# Fitting a minibinder to a helix of a bacterial acyltransferase

A tryptophan juts from a helical stretch near the start of this bacterial acyltransferase, with phenylalanines and leucines nearby and a fringe of lysines and arginines. Our starting design, a 64-residue minibinder, lays three helices against this greasy, positively charged surface.

Target sequence: MNKVKRLSLLFRGKSLRLWKFISNEHYRSVSYRYFRDCGVVFKGKPKYINYDVDFDLTEPNKIFVGENTVIAKGTVLLTHDFSIECGLVAIGETQPDYEMQFLKEIHIGRDSFIGARSFILPGTIIGNNCIIGSGSVVSGKVPDNSIYAGNPAKFIAHTDEWARRKLKEKEYVKGTCKVK

Starting binder: MESFAEYFENLQNEVMDEMASMSDGDDDEEDEVEEAFKEVLRKVARAAIERGDFELASFVLSQL

The two are predicted to dock like this:
Amino acid sequence: MNKVKRLSLLFRGKSLRLWKFISNEHYRSVSYRYFRDCGVVFKGKPKYINYDVDFDLTEPNKIFVGENTVIAKGTVLLTHDFSIECGLVAIGETQPDYEMQFLKEIHIGRDSFIGARSFILPGTIIGNNCIIGSGSVVSGKVPDNSIYAGNPAKFIAHTDEWARRKLKEKEYVKGTCKVK
Amino acid sequence: MESFAEYFENLQNEVMDEMASMSDGDDDEEDEVEEAFKEVLRKVARAAIERGDFELASFVLSQL
């Protein structure tokens, strides 16, 4: 990556928080383009990604995010994990010139919601219409239409059944951001 | 009169264009970006005060 591109990305990253304060509508487009240019692969425009979401882009093009998906504040998405090196040290199986790591992709489907301060571990596959509870540590596969939460994250309910119950209760309200 | 979003976008473009013209390989890239961003913040704060948007002004000044 050349110097001009690097300086531009540094500046754009710093500006995201100000964009959010000035205009939520502009923020959505500006942050989308920023994260895309940093190396996140989008399968359509996300609904919202908080400016402080930490994408592990040690290798670019390893994190895939579906259309209309939300990733809430403080979430960390990890594609690499050197903990295996620590294990290899313990059994005397290290390599002299290399540290060993897990390096795996992350896939998040469309119409999904990743709750605040979640950790998405290397190799995680989250399907469509999924809800991840805040503060979760997620690994493995989260099937479509599922709500998972906790550390380690476990199945809570099917998204559609949960939503139908909430619709009957009608305890939710309109948000402050006008859509369209 | 332009919105703050339009003002900020234009200001960002001007600053990024200026930084692009300074691609001579200096080792102070992070300092260069930091100073450019602070100058943007000062201009936005001044504009916000002039327009009576004191919430924006307060937020921007807290970042300096």

Every structure and outcome here comes from computation, and none from an experiment. Each candidate makes substitutions in the binder and is compared with the parent, the best design up to that point.

## Candidate 1: F8L/F59P

Binder Phe8, in helix 1, rests against target Ser15, Leu18, Trp19 and Ile22. Binder Phe59, in helix 3, covers target Arg17, Leu18 and Phe21. Provided F8L/F59P is present, the binder's hold is predicted to loosen, so the parent stays.

Leu8 gives up target Ser15, and Pro59 reaches only Phe21. Lost surface and a proline inside a helix are both plausible costs, but this pair cannot separate them.

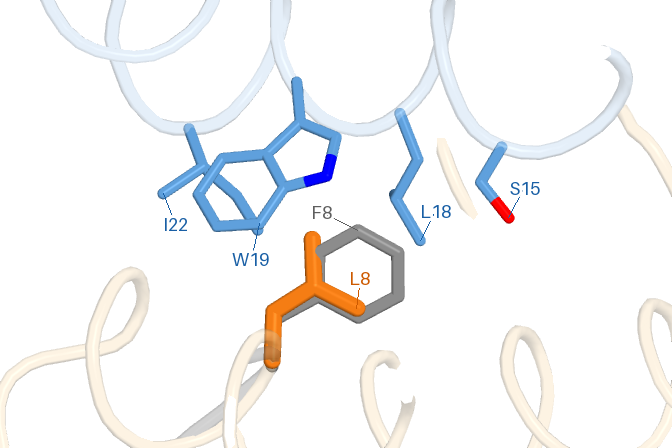
F8L beside target Ser15, Leu18, Trp19 and Ile22, with the old side chain in gray, the new one in orange and target residues in blue. Dashes in these pictures mark polar contacts in a single prediction; the text follows the consensus of the predictions, so the two can differ.

## Candidate 2: F8L

Now binder Phe8 changes alone, at the same patch of target Ser15, Leu18, Trp19 and Ile22. As a result of F8L, predicted affinity is neither gained nor lost, and the parent is unchanged.

Leucine keeps the hydrophobic partners and drops only the serine, so the ring seems dispensable. That points to F59P as the likely trouble in candidate 1.

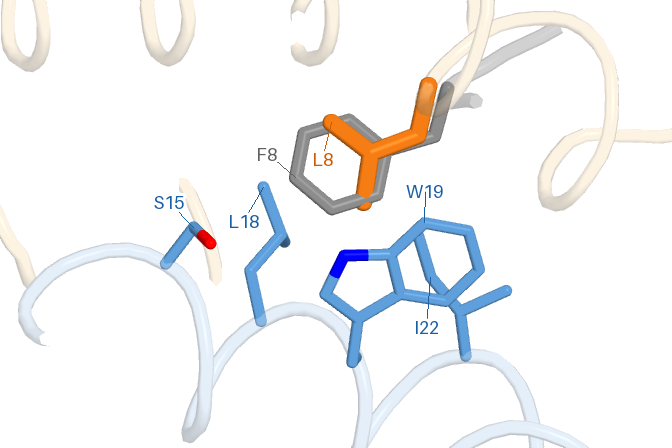
F8L with target Ser15, Leu18, Trp19 and Ile22.

## Candidate 3: E9N/E29S

Binder Glu9 leans on target Trp19, while Glu29, in helix 2, meets target Lys3 and Leu7 and forms a salt bridge with Arg6. The flag on E9N/E29S is a possible no-op for predicted affinity, and neither substitution is kept.

Asn9 still touches the tryptophan, and Ser29 retains just a hydrogen bond to target Arg6. Apparently this outlying salt bridge can be spared.

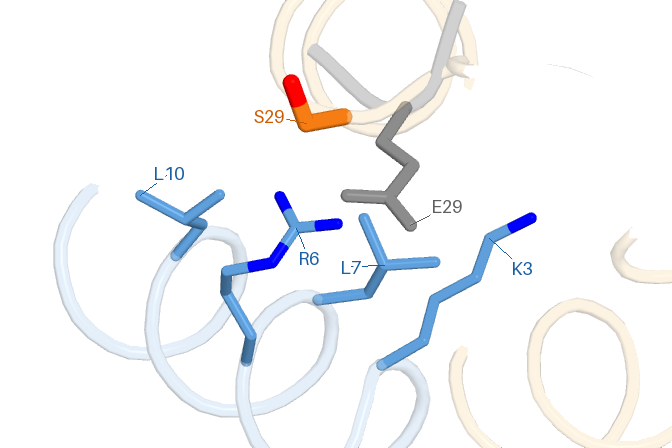
E29S with target Lys3, Arg6, Leu7 and Leu10.

## Candidate 4: E9K

This substitution reverses the charge of binder Glu9, next to target Trp19. Swapped into the parent, E9K leaves modelled binding about the same and is not carried forward.

Lys9 lies against the same ring. The contact probably uses the side chain's carbon stem, with little regard for the charge at its tip.

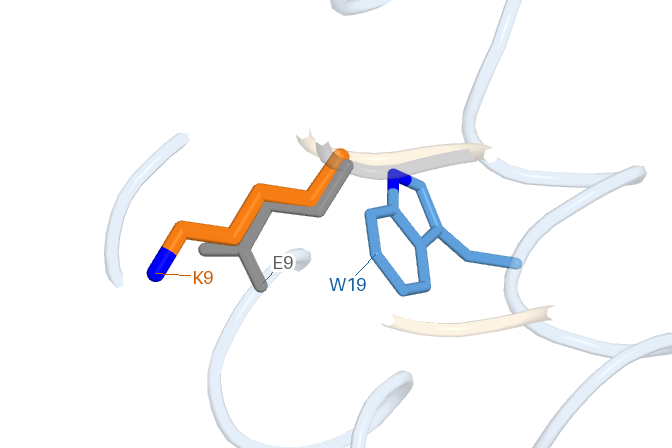
E9K with target Trp19.

## Candidate 5: F37R/L56S

Binder Phe37, in helix 2, sits against target Phe11, Lys14 and Ser15, and Leu56, in helix 3, meets target Phe21. With F37R/L56S present, the hold is expected to loosen sharply. The parent stays.

Arg37 touches only target Lys14, putting like charges together, while Ser56 offers Phe21 little nonpolar surface. Either loss of hydrophobic cover could explain the drop.

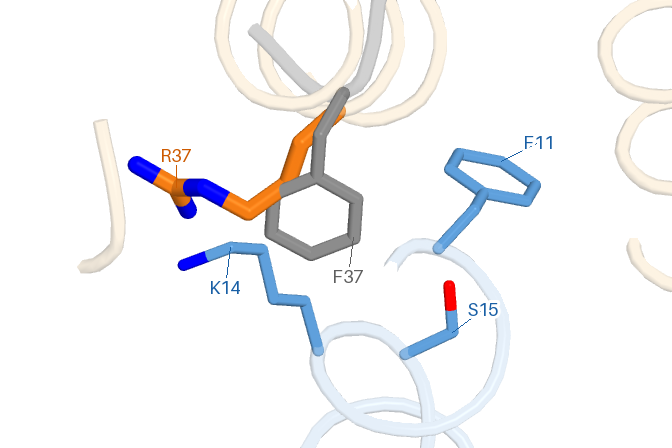
F37R with target Phe11, Lys14 and Ser15.

## Candidate 6: A5P/Q12E

Binder Ala5, early in helix 1, touches target His26. Binder Gln12 nestles against target Phe11 and Trp19, hydrogen-bonding to Ser15 and Trp19. As a result of A5P/Q12E, predicted affinity is gained, and this becomes the parent.

Pro5 adds target Ile22, and Glu12 preserves glutamine's contacts. Binder Phe37 also reaches target Leu18, and Leu56 reaches Ile22. Proline is often comfortable near a helix's start, and a carboxylate accepts hydrogen bonds well from serine and tryptophan, so either substitution could be helping.

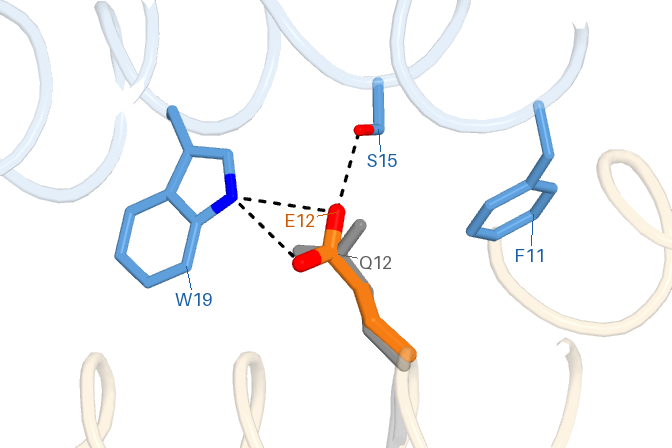
Q12E with target Phe11, Ser15 and Trp19.

## Candidate 7: E12R/E34R

Binder Glu12 hydrogen-bonds to target Ser15 and Trp19, and Glu34, in helix 2, makes a salt bridge with target Lys14. The flag on E12R/E34R is a possible large loss of affinity in the prediction. Both glutamates stay.

This candidate has no reliably modelled binding position, so its contacts cannot be read. Turning acids into arginines opposite a positive surface probably brings repulsion, though we cannot apportion the blame.

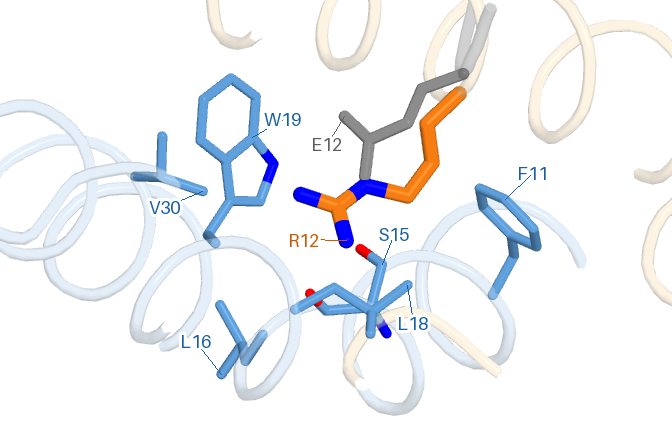
E12R, with the variant overlaid on the parent's pose, near target Phe11, Ser15, Leu18 and Trp19.

## Candidate 8: E29P/E55D

Binder Glu29 pairs with target Arg6 and touches Lys3 and Leu7, while Glu55, in helix 3, only grazes target Phe21. Swapped into the parent, E29P/E55D makes little difference to computed binding and is set aside.

Pro29 touches Arg6 without a salt bridge, and Asp55 remains marginal. Binder Glu32 now pairs with target Lys3, which may compensate.

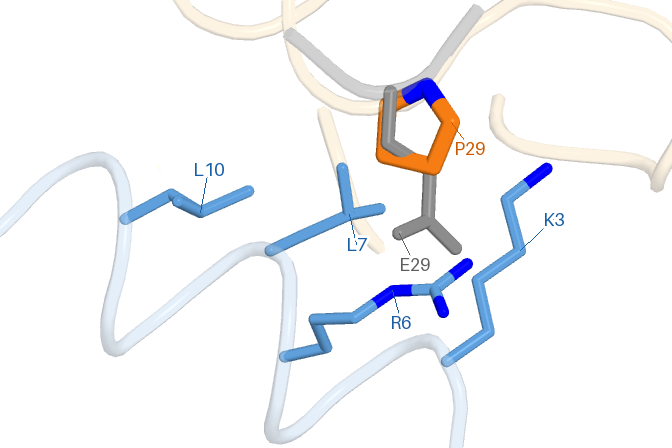
E29P with target Lys3, Arg6, Leu7 and Leu10.

## Candidate 9: G25A/V33A

Binder Gly25, in a loop, brushes target Lys3. Binder Val33, in helix 2, meets target Leu7, Leu10, Phe11 and Lys14. With G25A/V33A in place, the binder's grip is predicted to hold about steady, so the parent stands.

Ala25 stays peripheral, and Ala33 loses only target Leu7, which binder Glu32 picks up. Binder Glu30 also forms a salt bridge with target Lys14. With such help, a smaller nonpolar residue seems sufficient at 33.

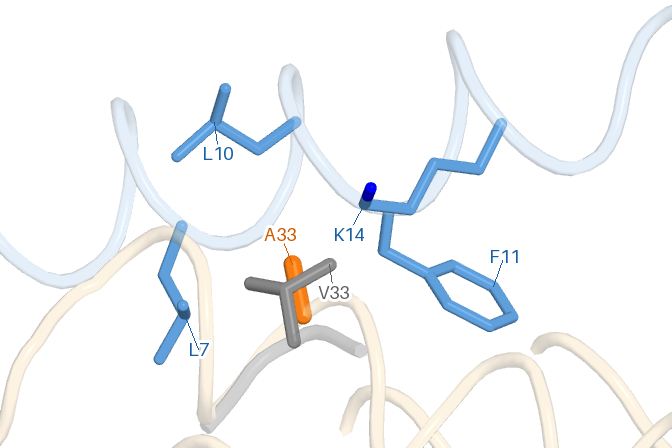
V33A with target Leu7, Leu10, Phe11 and Lys14.

## Candidate 10: E12Y/V33Q

These substitutions replace binder Glu12, hydrogen-bonded to target Ser15 and Trp19, and Val33, in the patch around target Leu7 and Phe11. As a result of E12Y/V33Q, affinity is expected to fall, and the parent remains.

Tyr12 touches the same target residues but loses the hydrogen bonds. Gln33 bonds to the backbone of target Leu7 and keeps Phe11, yet leaves Leu10 and Lys14. Both positions give something up, and either may be responsible.

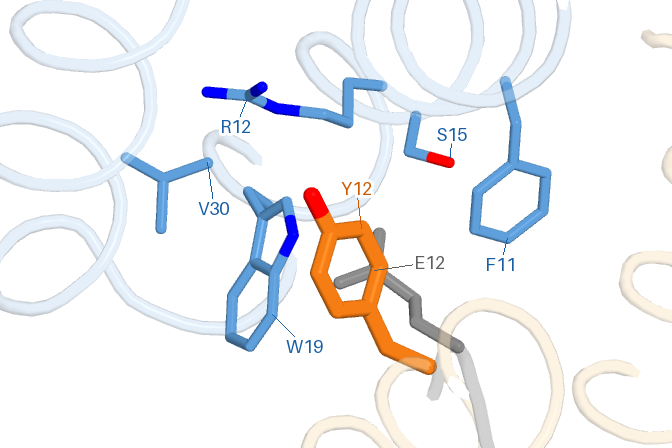
E12Y with target Phe11, Arg12, Ser15 and Trp19.

## Candidate 11: F8L

F8L returns in a parent carrying Pro5 and Glu12, where binder Phe8 touches target Leu18, Trp19 and Ile22. The flag on F8L is a possible gain in predicted affinity, and it becomes the new parent.

Leu8 keeps Leu18 and Trp19, while several contacts elsewhere disappear, so the contacts do not explain the gain. Perhaps leucine fits better between its new neighbors. A substitution that is neutral in one background can help in another.

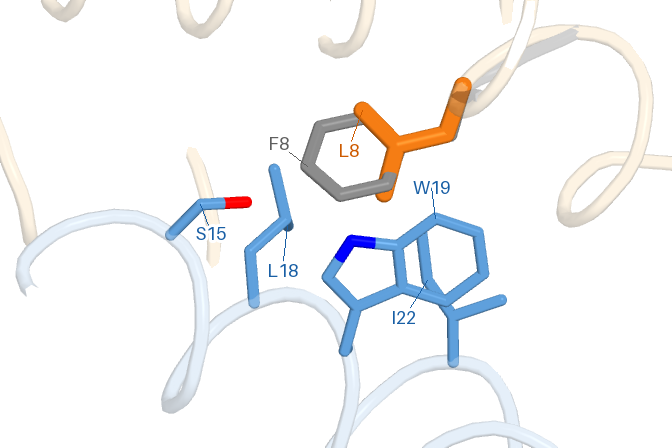
F8L in the A5P/Q12E background, with target Ser15, Leu18, Trp19 and Ile22.

## Candidate 12: E32I

Binder Glu32, in helix 2, makes only glancing contact with target Leu7. Swapped into the parent, E32I boosts modelled binding and is carried forward.

Ile32 has no consistent contact with the target. However, binder Ala20 now meets target Val4, binder Ser23 meets Lys3, and binder Ala36 meets Phe11. The benefit looks indirect, possibly through how the binder's helices settle together.

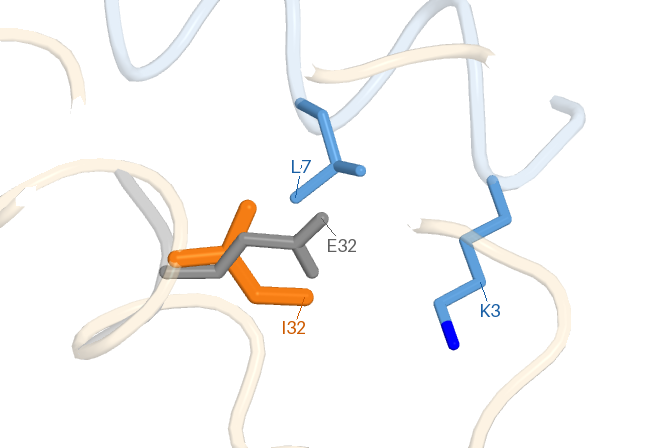
E32I with target Lys3 and Leu7.

## Candidate 13: L8W

Binder Leu8 sits against target Leu18 and Trp19. Provided L8W is present, the hold is predicted to loosen greatly, so leucine stays.

Trp8 touches more of the target, adding Phe11 and Ser15, but binder Glu12 loses its hydrogen bonds to Ser15 and Trp19. The bulky ring probably crowds out a more valuable interaction.

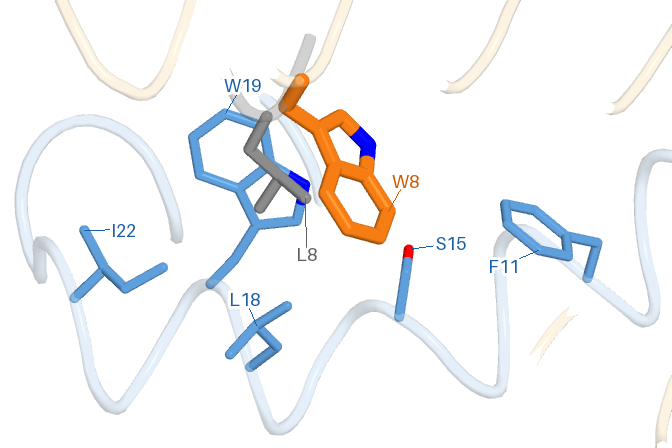
L8W with target Phe11, Ser15, Leu18, Trp19 and Ile22.

## Candidate 14: M16Y

Binder Met16, in helix 1, lies across target Ser8, Phe11 and Arg12. As a result of M16Y, computed affinity is essentially unchanged, and the parent keeps methionine.

Tyr16 meets the same partners, while some binder contacts with target Lys3 and Val4 slip away. There seems to be room for a ring here, but no reward.

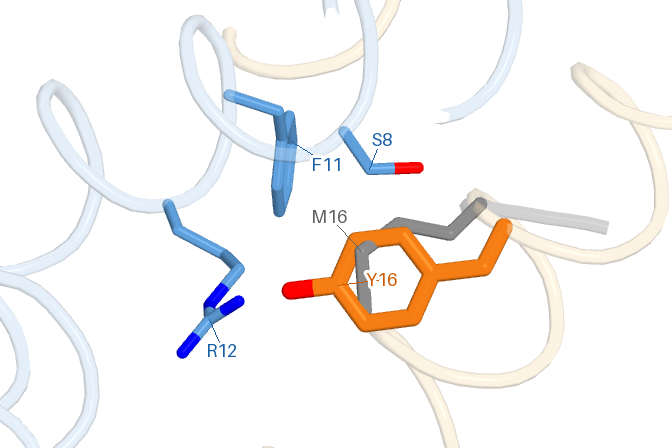
M16Y with target Ser8, Phe11 and Arg12.

## Candidate 15: L8Q/E9D

Binder Leu8 touches target Leu18 and Trp19, and neighboring Glu9 also meets that tryptophan. The flag on L8Q/E9D is a possible steep loss of predicted affinity. Neither substitution is kept.

Gln8 and Asp9 retain those partners, and Gln8 adds target Ile22, though helix 3 loses contacts with Ile22 and Arg17. Since position 9 has tolerated other residues, a polar amide in a greasy patch is the likelier cost, but aspartate's poor helix propensity could contribute.

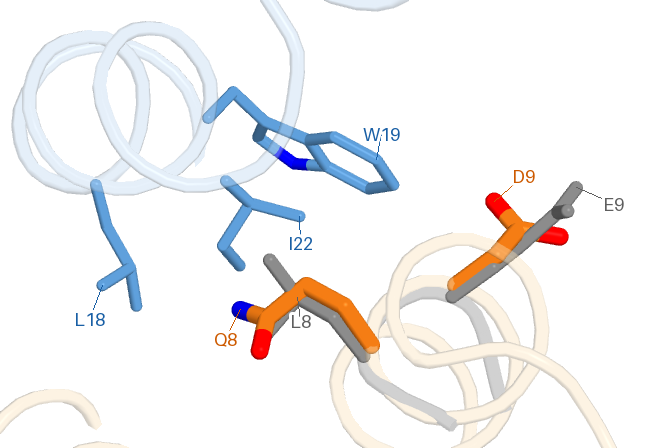
L8Q/E9D with target Leu18, Trp19 and Ile22.

## Candidate 16: P5L/M19W

Binder Pro5 meets target Ile22 and His26, and Met19, farther along helix 1, touches target Leu7 and Phe11. Swapped into the parent, P5L/M19W severely impairs predicted binding, so the parent stays.

Leu5 trades target Ile22 for Trp19, and the binder's new Trp19 finds no lasting partner. Binder Val15 also loses target Phe11, and Met16 loses Arg12. Larger side chains at both ends may unseat the helix.

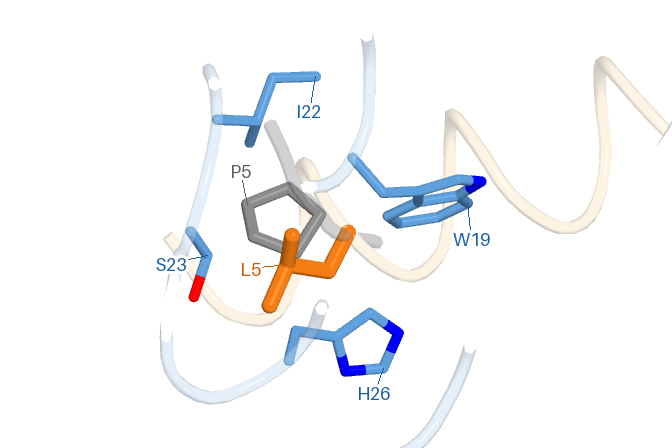
P5L with target Trp19, Ile22, Ser23 and His26.

## What this target wants

The best design is candidate 12, carrying A5P/F8L/Q12E/E32I. It is predicted to bind far better than the start, with a confidently modelled interface.

Final binder: MESFPEYLENLENEVMDEMASMSDGDDDEEDIVEEAFKEVLRKVARAAIERGDFELASFVLSQL

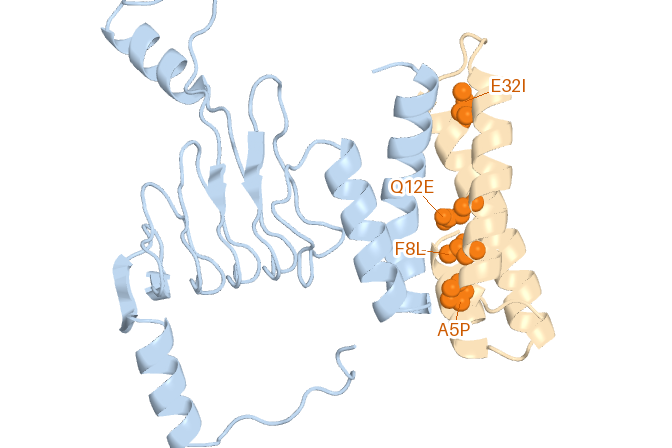
The final complex, with the target in pale blue, the binder in pale orange and side chains that differ from the start as orange spheres.

The predictions favor nonpolar cover along the target helix. Binder Val15, Met16, Met19, Val33, Ala36, Phe37 and Val40 surround target Phe11, while Leu56 and Phe59 cover target Phe21. At binder position 8 they favor a medium-sized hydrophobe against target Leu18 and Trp19, and at 12 a hydrogen-bond acceptor for target Ser15 and Trp19. Glutamate there succeeds together with proline at 5. Isoleucine at 32 helps, apparently indirectly.

Binder positions 9, 16 and 29 look more forgiving, while Glu34 supplies a salt bridge to target Lys14. The predictions argue against tryptophan at 8 and proline at 59. From paired substitutions, they also suggest avoiding arginines opposite the target's basic residues, polar replacements in the greasy patches, and extra bulk at 5 and 19.